# Nanobody substitutions against a mycobacterial DUF2993 protein

The target was a DUF2993 domain-containing protein from Mycobacterium, possibly a single domain of it: MSVVLALSVAFCAAEVFARDKVRAMIMDSARRTLHTTALTVDIGPSPMVFNLVTDRISAVSIAAKDASLCQFGSVDISAVLHDVSVFGGPTASHTDATVTMNLNAIRQALSEANGMDAAMLSVTTHDGLIRLNAGPTRKLTVELVPALDGSDLVFTIRAMAIAGHPVDARQVSAFSRGGSIQRRRSLVGLPLGLTAKSIKVTDSALMLYLTGRRAQLAVAPSQQCRDH

The starting nanobody, numbered sequentially like the target, was: QVQLVESGGGLAQAGGSLRLSCAASGRTFSIRAMAWFRQPPGKEREFVAAGRWSTGRTYYADSVKGRFTISRDNAKNTVYLQMNSLKPEDTAVYYCAANRKGLLPDEEYYDYWGQGTQVTVSS

In silico complex, binder last:
């Protein structure tokens, strides 16, 4: 009786300690990579003592709010890392991720890209499109179509209006800075070898769905993306 | 490119209050977070509080949570630290800092720093 009780207490203590240490390791790595403290990490219900013996955690879920990812200054991230190995350089065999840019994040990104005050932009979505209203009186209206082109996120101007009066496509090109109706953002160098697979505009956000193959869970962000 | 200037430091009694200000100038559109750090006498600089402009999120060190409040005046590019229920251990040089990354407590992520302002809390 007392030997069984003592062994049970020791096992529970080891389990609590192991779970705390593994969660803290993943939390620290995620914080350094995503530049946010608004993180949650779920390592699943399996006993961590056993996971460490096999050096395999079947799934690790990470949710981050207000994360910074390369040029994108405020995104929400939901990721699941599969078959995570902890020893000998932590790795994941496969990652599924969703990056969400809410309307405010889109507004901030566009204001930074154009060197303008974010207060002079408003952003809405409808029918899979992003609609901007720009200027001190919000008379300039622009409809953008987001798409993926290889490793690039591309925003194309589909329609433009000034004070409710449509401007045709030739006038858009003539008045565009540099003559371009597209804006591109490279998605190369994302952490965990993530590549974008699809993009969707909801009624409140732009969402990217990404997958990654086998990758190390490194904490060397200066080699992956360049901050500005 | 970004310059930060602190003000509002001084002498306070234990239990009292002070409000620090940090005015940002220059290329402030690139700033993602601003923070307060402090260096107590004879100790290393430590994190106090941070705020992110675009989201309104804040983060506090455990030692000041509930007593200090960080806030911002968007029109003036100024961040404030309201320090209530001051203790003698709050005595330190307080530094304003800014980064281009996000809401983080680690000083290694902060690129721009102010000159510091002395806060002294007597018992």
């Amino acid at each position: 009786m007392s030997v069984v009780l003592a062994l049970s207490v020791a096992f529970c203590a080891a389990e609590v300690f192991a779970r705390d240490k593994v969660r803290a390791m993943i939390m620290d790595s995620a914080r350094r990579t995503l530049h946010t403290t608004a993180l949650t990490v779920d390592i699943g219900p399996s006993p961590m003592v056993f996971n460490l013996v096999t050096d395999r955690i079947s799934a690790v879920s990470i949710a981050a709010k207000d994360a910074s990812l390369c040029q994108f200054g405020s995104v929400d991230i939901s990721a699941v890392l599969h078959d995570v190995s902890v020893f000998g350089g932590p790795t994941a065999s496969h990652t599924d991720a969703t990056v969400t840019m809410n309307l405010n994040a889109i507004r901030q990104a566009l204001s930074e890209a154009n060197g303008m005050d974010a207060a002079m932009l408003s952003v809405t979505t409808h029918d899979g499109l992003i609609r901007l209203n720009a200027g001190p009186t919000r008379k300039l209206t622009v409809e953008l179509v987001p798409a993926l082109d290889g490793s690039d996120l591309v925003f194309t101007i589909r329609a433009m209006a000034i004070a409710g009066h449509p401007v045709d496509a030739r006038q858009v090109s003539a008045f565009s800075r540099g003559g371009s109706i597209q804006r591109r953002r490279s998605l190369v160098g994302l952490p965990l070898g993530l590549t974008a697979k699809s993009i969707k505009v909801t009624d409140s956000a732009l969402m990217l769905y990404l997958t990654g193959r086998r990758a190390q869970l490194a904490v060397a962000p200066s080699q992956q993306c360049r901050d500005h | 490119q970004v310059q930060l200037v602190e003000s509002g430091g001084g002498l306070a009694q234990a239990g009292g209050s002070l409000r620090l200000s940090c005015a940002a100038s220059g290329r402030t559109f690139s700033i993602r977070a601003m923070a307060w750090f402090r260096q107590p006498p004879g100790k290393e600089r430590e994190f106090v509080a941070a705020g992110r402009w675009s989201t309104g999120r804040t983060y506090y060190a455990d030692s000041v949570k509930g007593r200090f409040t960080i806030s911002r005046d968007n029109a003036k590019n100024t961040v404030y630290l309201q320090m209530n229920s001051l203790k003698p251990e709050d005595t330190a040089v307080y530094y304003c800092a800014a980064n281009r990354k996000g809401l983080l407590p680690d000083e290694e992520y902060y690129d721009y720093w102010g000159q510091g302002t002395q806060v002294t809390v007597s018992s």

All structures and changes in binding described here were predicted by computation, and none was observed in an experiment.

## 1. R32F+Y109D

Binder R32, in CDR1, hydrogen-bonded to the backbone of target Q71, packed against G73 and formed a salt bridge with E112. Binder Y109, in CDR3, only grazed target R32 and H35.

The mutant underperformed the starting design in silico and was dropped. It could not be placed on the target with confidence. Phenylalanine can supply neither arginine's hydrogen bond nor its charge, which offers one explanation, although Y109D may also have contributed.

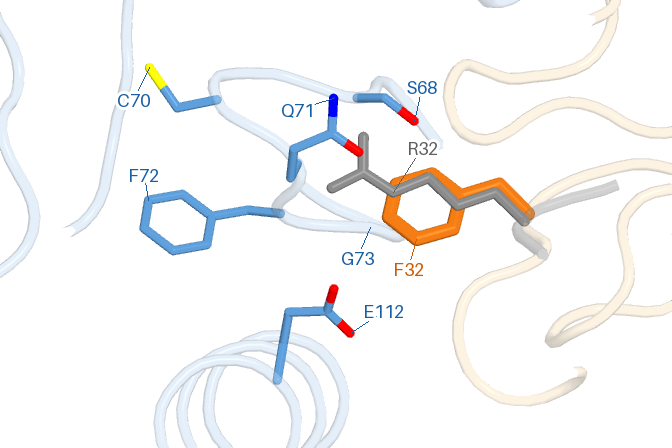
Binder R32F near target Q71, G73 and E112, with the old side chain in gray, the new one in orange and target residues in blue. These views use one predicted model apiece and draw its polar contacts as dashes; the discussion ignores those that don't recur across predictions.

## 2. G102A

Binder G102, in CDR3, made only marginal contact with target H35 and S68.

Adding a methyl group here was predicted to be deleterious, so glycine stayed. No dependable binding geometry emerged. Such faint contacts do not explain the result, but the loop may need a backbone shape or close approach that glycine allows.

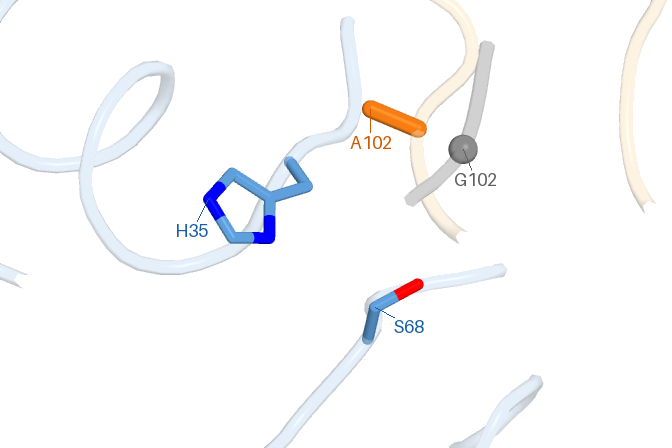
Binder G102A laid onto the earlier design's pose, beside target H35 and S68.

## 3. K101R

Binder K101, in CDR3, packed against target H35 and made a backbone hydrogen bond with target S68.

Predicted affinity rose, and this mutant became the running best. R101 kept both interactions, so no new contact accounted for the gain. Arginine preserves the positive charge, and its flat guanidinium group may lie against a histidine ring better than lysine's tip does.

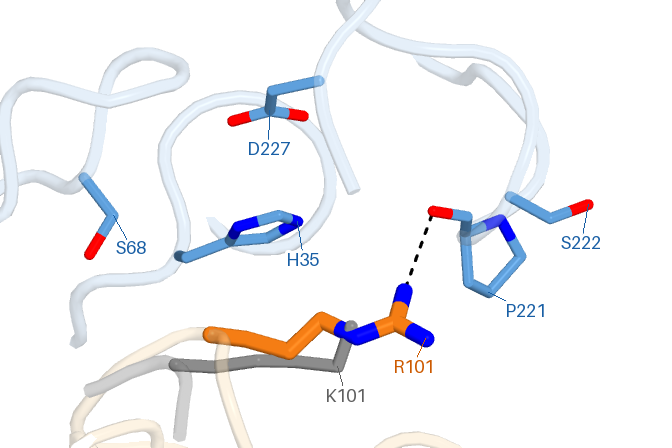
Binder K101R with target H35 and S68 among the surrounding residues.

## 4. R52Y+D106L

Binder R52, in CDR2, packed against target D66 and formed a salt bridge with it, while hydrogen-bonding to S68 and the backbones of D66 and G73. Binder D106, in CDR3, formed salt bridges with R31 and R32 on a target helix.

This mutant ranked far lower than the running best and was discarded. Its position on the target was uncertain. Both substitutions removed a charge that had faced an opposite one, so either could have been costly.

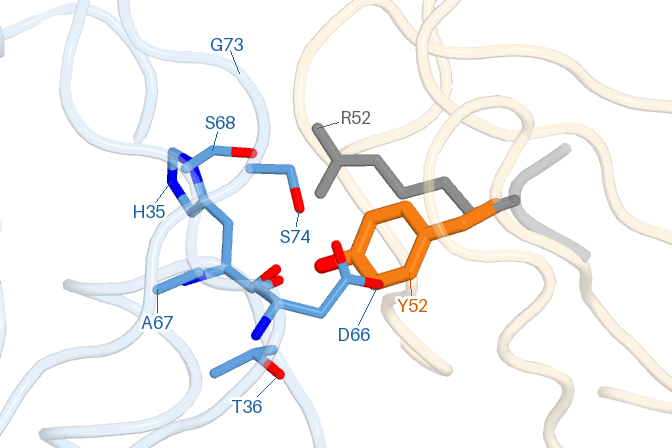
Binder R52Y laid onto the earlier design's pose, near target D66, S68 and G73.

## 5. Y59N+P105T

Binder Y59 in CDR2 and P105 in CDR3 both packed against T37, in a target loop.

Predicted affinity fell sharply, and neither substitution was kept. The mutant had no reliable pose. Asparagine offers less packing surface than tyrosine, and threonine lacks the ring with which proline restrains a loop. The two effects could not be separated.

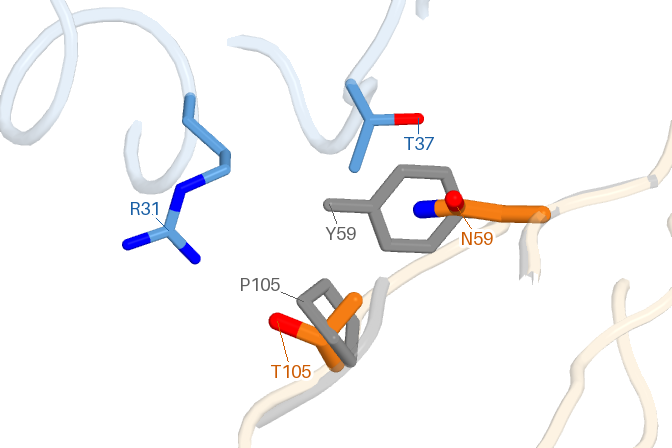
Binder Y59N and P105T laid onto the earlier design's pose, with target R31 and T37.

## 6. R100A

Binder R100, in CDR3, had no consistent contact with the target.

The alanine mutant ranked lower, so arginine remained. How the mutant would sit on the target was unresolved, and direct contacts did not explain the loss. R100 might support the shape of CDR3, a role that would be missed by looking only across the interface.

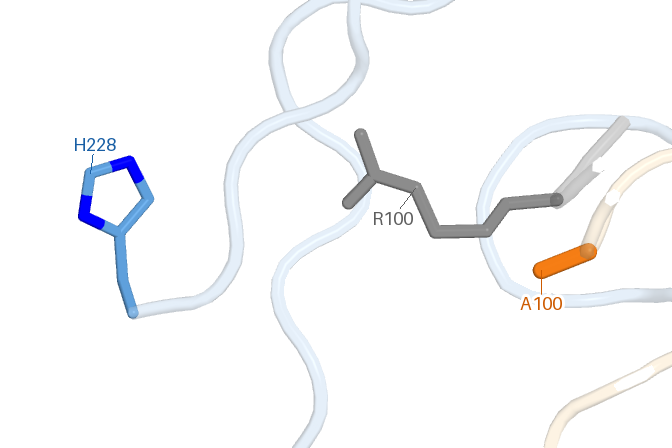
Binder R100A shown with target H228.

## 7. R32K+D106S

In the running best, binder R32 hydrogen-bonded to the backbone of target C70 and packed against G73. Binder D106 was paired with target R31 and R32.

The combination was predicted to be strongly deleterious and was set aside. No convincing arrangement of the complex was found. Lysine retains charge but has less reach and hydrogen-bonding capacity than arginine, while serine cannot form salt bridges. As in mutant 4, loss of the acid at 106 was a plausible cause, but it was not tested alone.

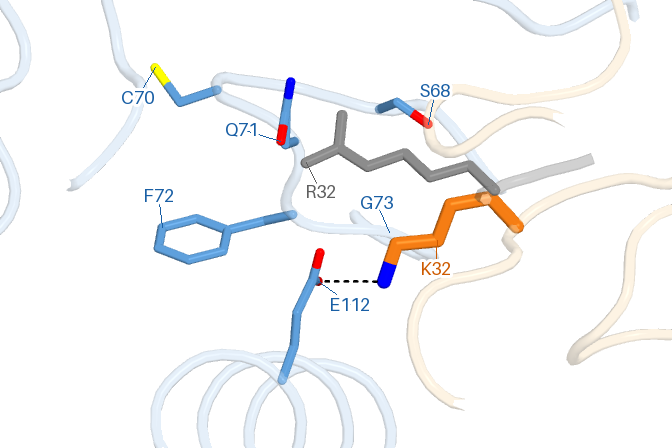
Binder R32K near target C70, Q71 and G73.

## 8. L103I+L104V

Binder L103, in CDR3, lightly brushed target H35, T36 and T37. Its neighbor L104 packed against H35.

The mutant outperformed the running best in silico and replaced it. I103 made a backbone-to-backbone hydrogen bond with target T36, V104 still packed against H35, and binder Y109 gained packing on H35 too. Binder S54 lost its contact with target Q108, and binder E108 lost a salt bridge with target R32.

Isoleucine and valine branch close to the backbone and favor extended conformations, which may have helped CDR3 align with the target loop. Neither could be credited individually.

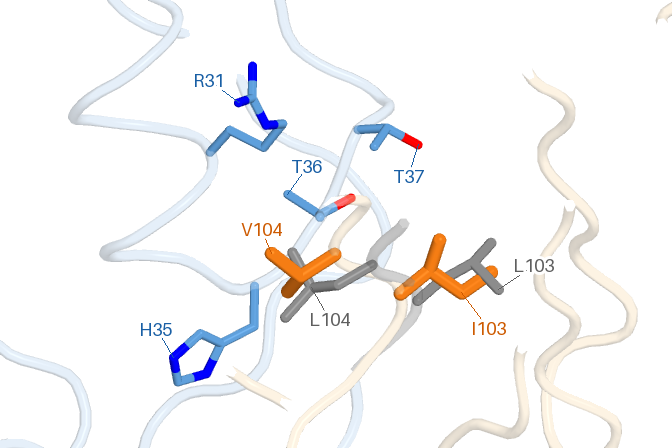
Binder L103I and L104V beside target R31, H35, T36 and T37.

## 9. E108R+Y109G

Binder E108, in CDR3, was only just in contact with target P221. Binder Y109 now packed against target R32, H35 and P221.

This pair underperformed by a wide margin in silico and was not retained. The prediction settled on no trustworthy pose. E108R put a positive charge near an arginine-bearing helix, while Y109G removed a packing side chain and loosened the backbone. Either could have unsettled this part of CDR3.

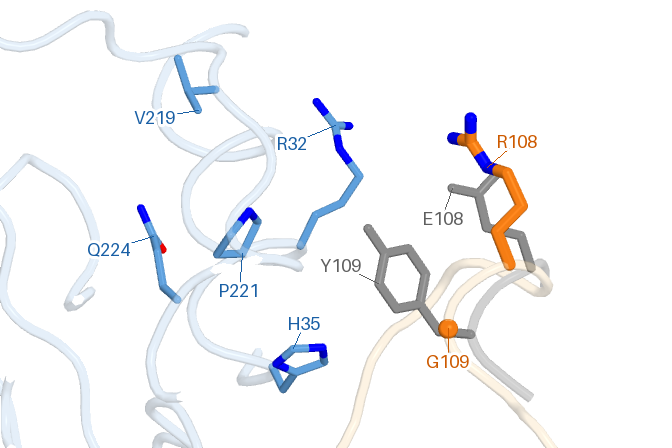
Binder E108R and Y109G near target R32, H35 and P221.

## 10. R101H+G102S

Binder R101 lay against target H35 and made a backbone hydrogen bond with S68. Binder G102 touched the same two residues only faintly.

The mutant ranked much lower, leaving the running best unchanged. Its binding mode could not be established. Histidine is shorter than arginine and usually uncharged, so it may have covered H35 poorly. Serine, like alanine in mutant 2, also added a side chain where glycine may be needed.

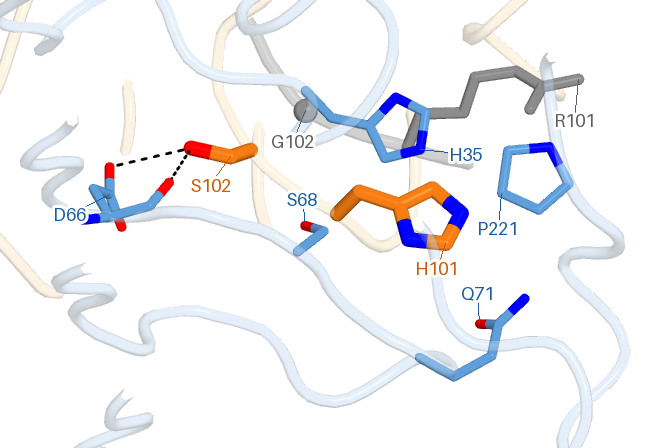
Binder R101H and G102S near target H35, D66 and S68.

## 11. D106E+Y109L

Binder D106 formed a salt bridge with target R32 but also lay near the like-charged target D28. Binder Y109 packed against target R32, H35 and P221.

Together the substitutions were predicted to be beneficial, giving a new running best. E106 packed against target R31 and R32 and formed its salt bridge with R31, still close to D28. L109 packed only against target R32. Binder E108 regained its salt bridge with that arginine, while I103 lost its backbone bond to target T36.

The smaller leucine may have let the acidic residues settle against the helix, although glutamate's extra reach could also have mattered.

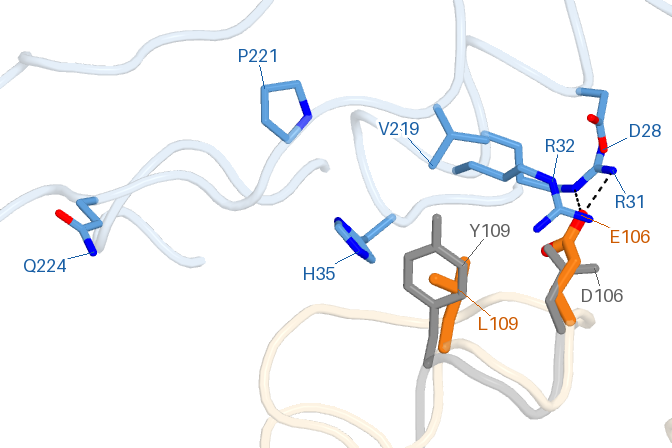
Binder D106E and Y109L with target D28, R31, R32 and H35.

## 12. R57K+Y59F

Binder R57, in CDR2, packed against target D66 and formed a salt bridge with it. Binder Y59 rested on target T37.

Predicted affinity fell steeply, and both substitutions were rejected. K57 kept the salt bridge but not the packing, and F59 still rested on T37. Nearby, binder T55 lost its hydrogen bond and packing with D66, and binder R52 lost its bond to the backbone of target G73.

Conservative substitutions thus disturbed their neighbors. Arginine's broad tip may have organized the cluster around D66, though loss of the tyrosine hydroxyl could not be excluded as a cause.

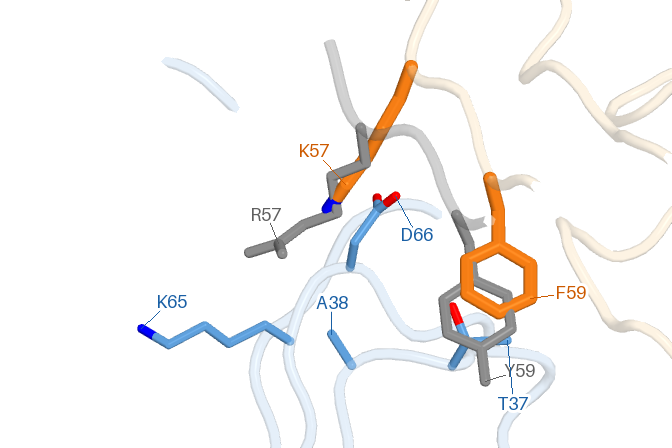
Binder R57K and Y59F near target T37, K65 and D66.

## 13. R57V+E106D

Binder R57 supplied packing and a salt bridge at target D66. Binder E106 packed against target R31 and R32, paired with R31 and lay near D28.

The mutant ranked far below the running best and was not carried forward. V57 made no lasting target contact, and the same T55 and R52 interactions disappeared as in mutant 12. D106, however, formed salt bridges with both target arginines and packed against R32. The repeated disruption in CDR2 pointed to the loss of R57 as the likelier cause.

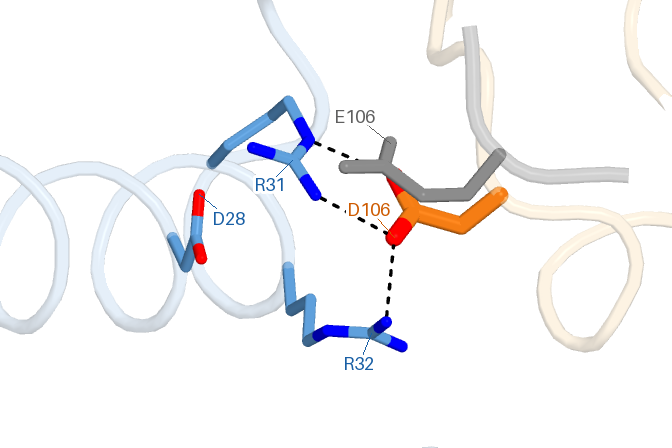
Binder E106D beside target D28, R31 and R32.

## 14. I103L+E106D

Binder I103 had only glancing contact with target H35, T36 and T37. Binder E106 again lay against target R31 and R32, paired with R31 and close to D28.

Predicted affinity rose, and both substitutions were kept. L103 made backbone-to-backbone hydrogen bonds with target H35 and T37, and binder V104 gained packing on T36. D106 bridged both arginines, packed against target R32 and was no longer close to D28.

Better loop alignment and charge pairing may both have helped. The presence of E106D here strengthened the case against R57V in mutant 13. Both substitutions restored starting residues, suggesting that their value depended on the neighbors now in place.

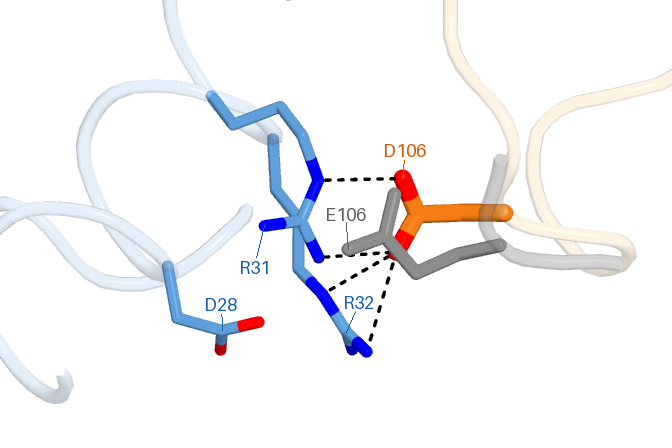
Binder E106D shown with target D28, R31 and R32.

## What the predictions favor

Mutant 14 was the overall best, with this sequence: QVQLVESGGGLAQAGGSLRLSCAASGRTFSIRAMAWFRQPPGKEREFVAAGRWSTGRTYYADSVKGRFTISRDNAKNTVYLQMNSLKPEDTAVYYCAANRRGLVPDEELYDYWGQGTQVTVSS

It differed from the start by K101R+L104V+Y109L and ranked far higher, although its predicted interface was only moderately confident.

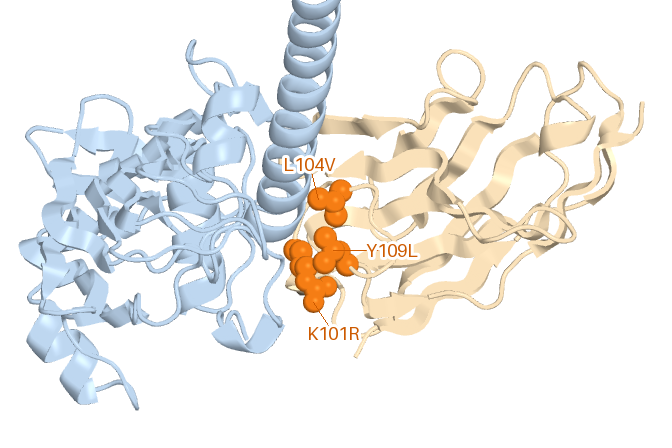
The whole final complex, with the target in pale blue, the binder in pale orange and side chains that differ from the start as orange spheres.

Around target D66, the predictions favor arginines at binder 52 and 57, with T55 adding a hydrogen bond. At the helix bearing target R31 and R32, they favor negative charge from binder D106 and E108, with packing from P105 and L109. Along target H35 to T37, they favor binder R101 against the histidine, backbone pairing through L103, a compact hydrophobic V104 and the aromatic Y59 against T37. Binder R32 adds a hydrogen bond to the backbone of target C70.

The predictions argue against replacing binder R100 with alanine or giving G102 a side chain, even though both residues barely engage the target. With less certainty, because the substitutions came in pairs, they also disfavor neutralizing 106, making 108 positive, stripping the side chain from 109, replacing Y59 or P105, or exchanging the binder's interface arginines, even for lysine.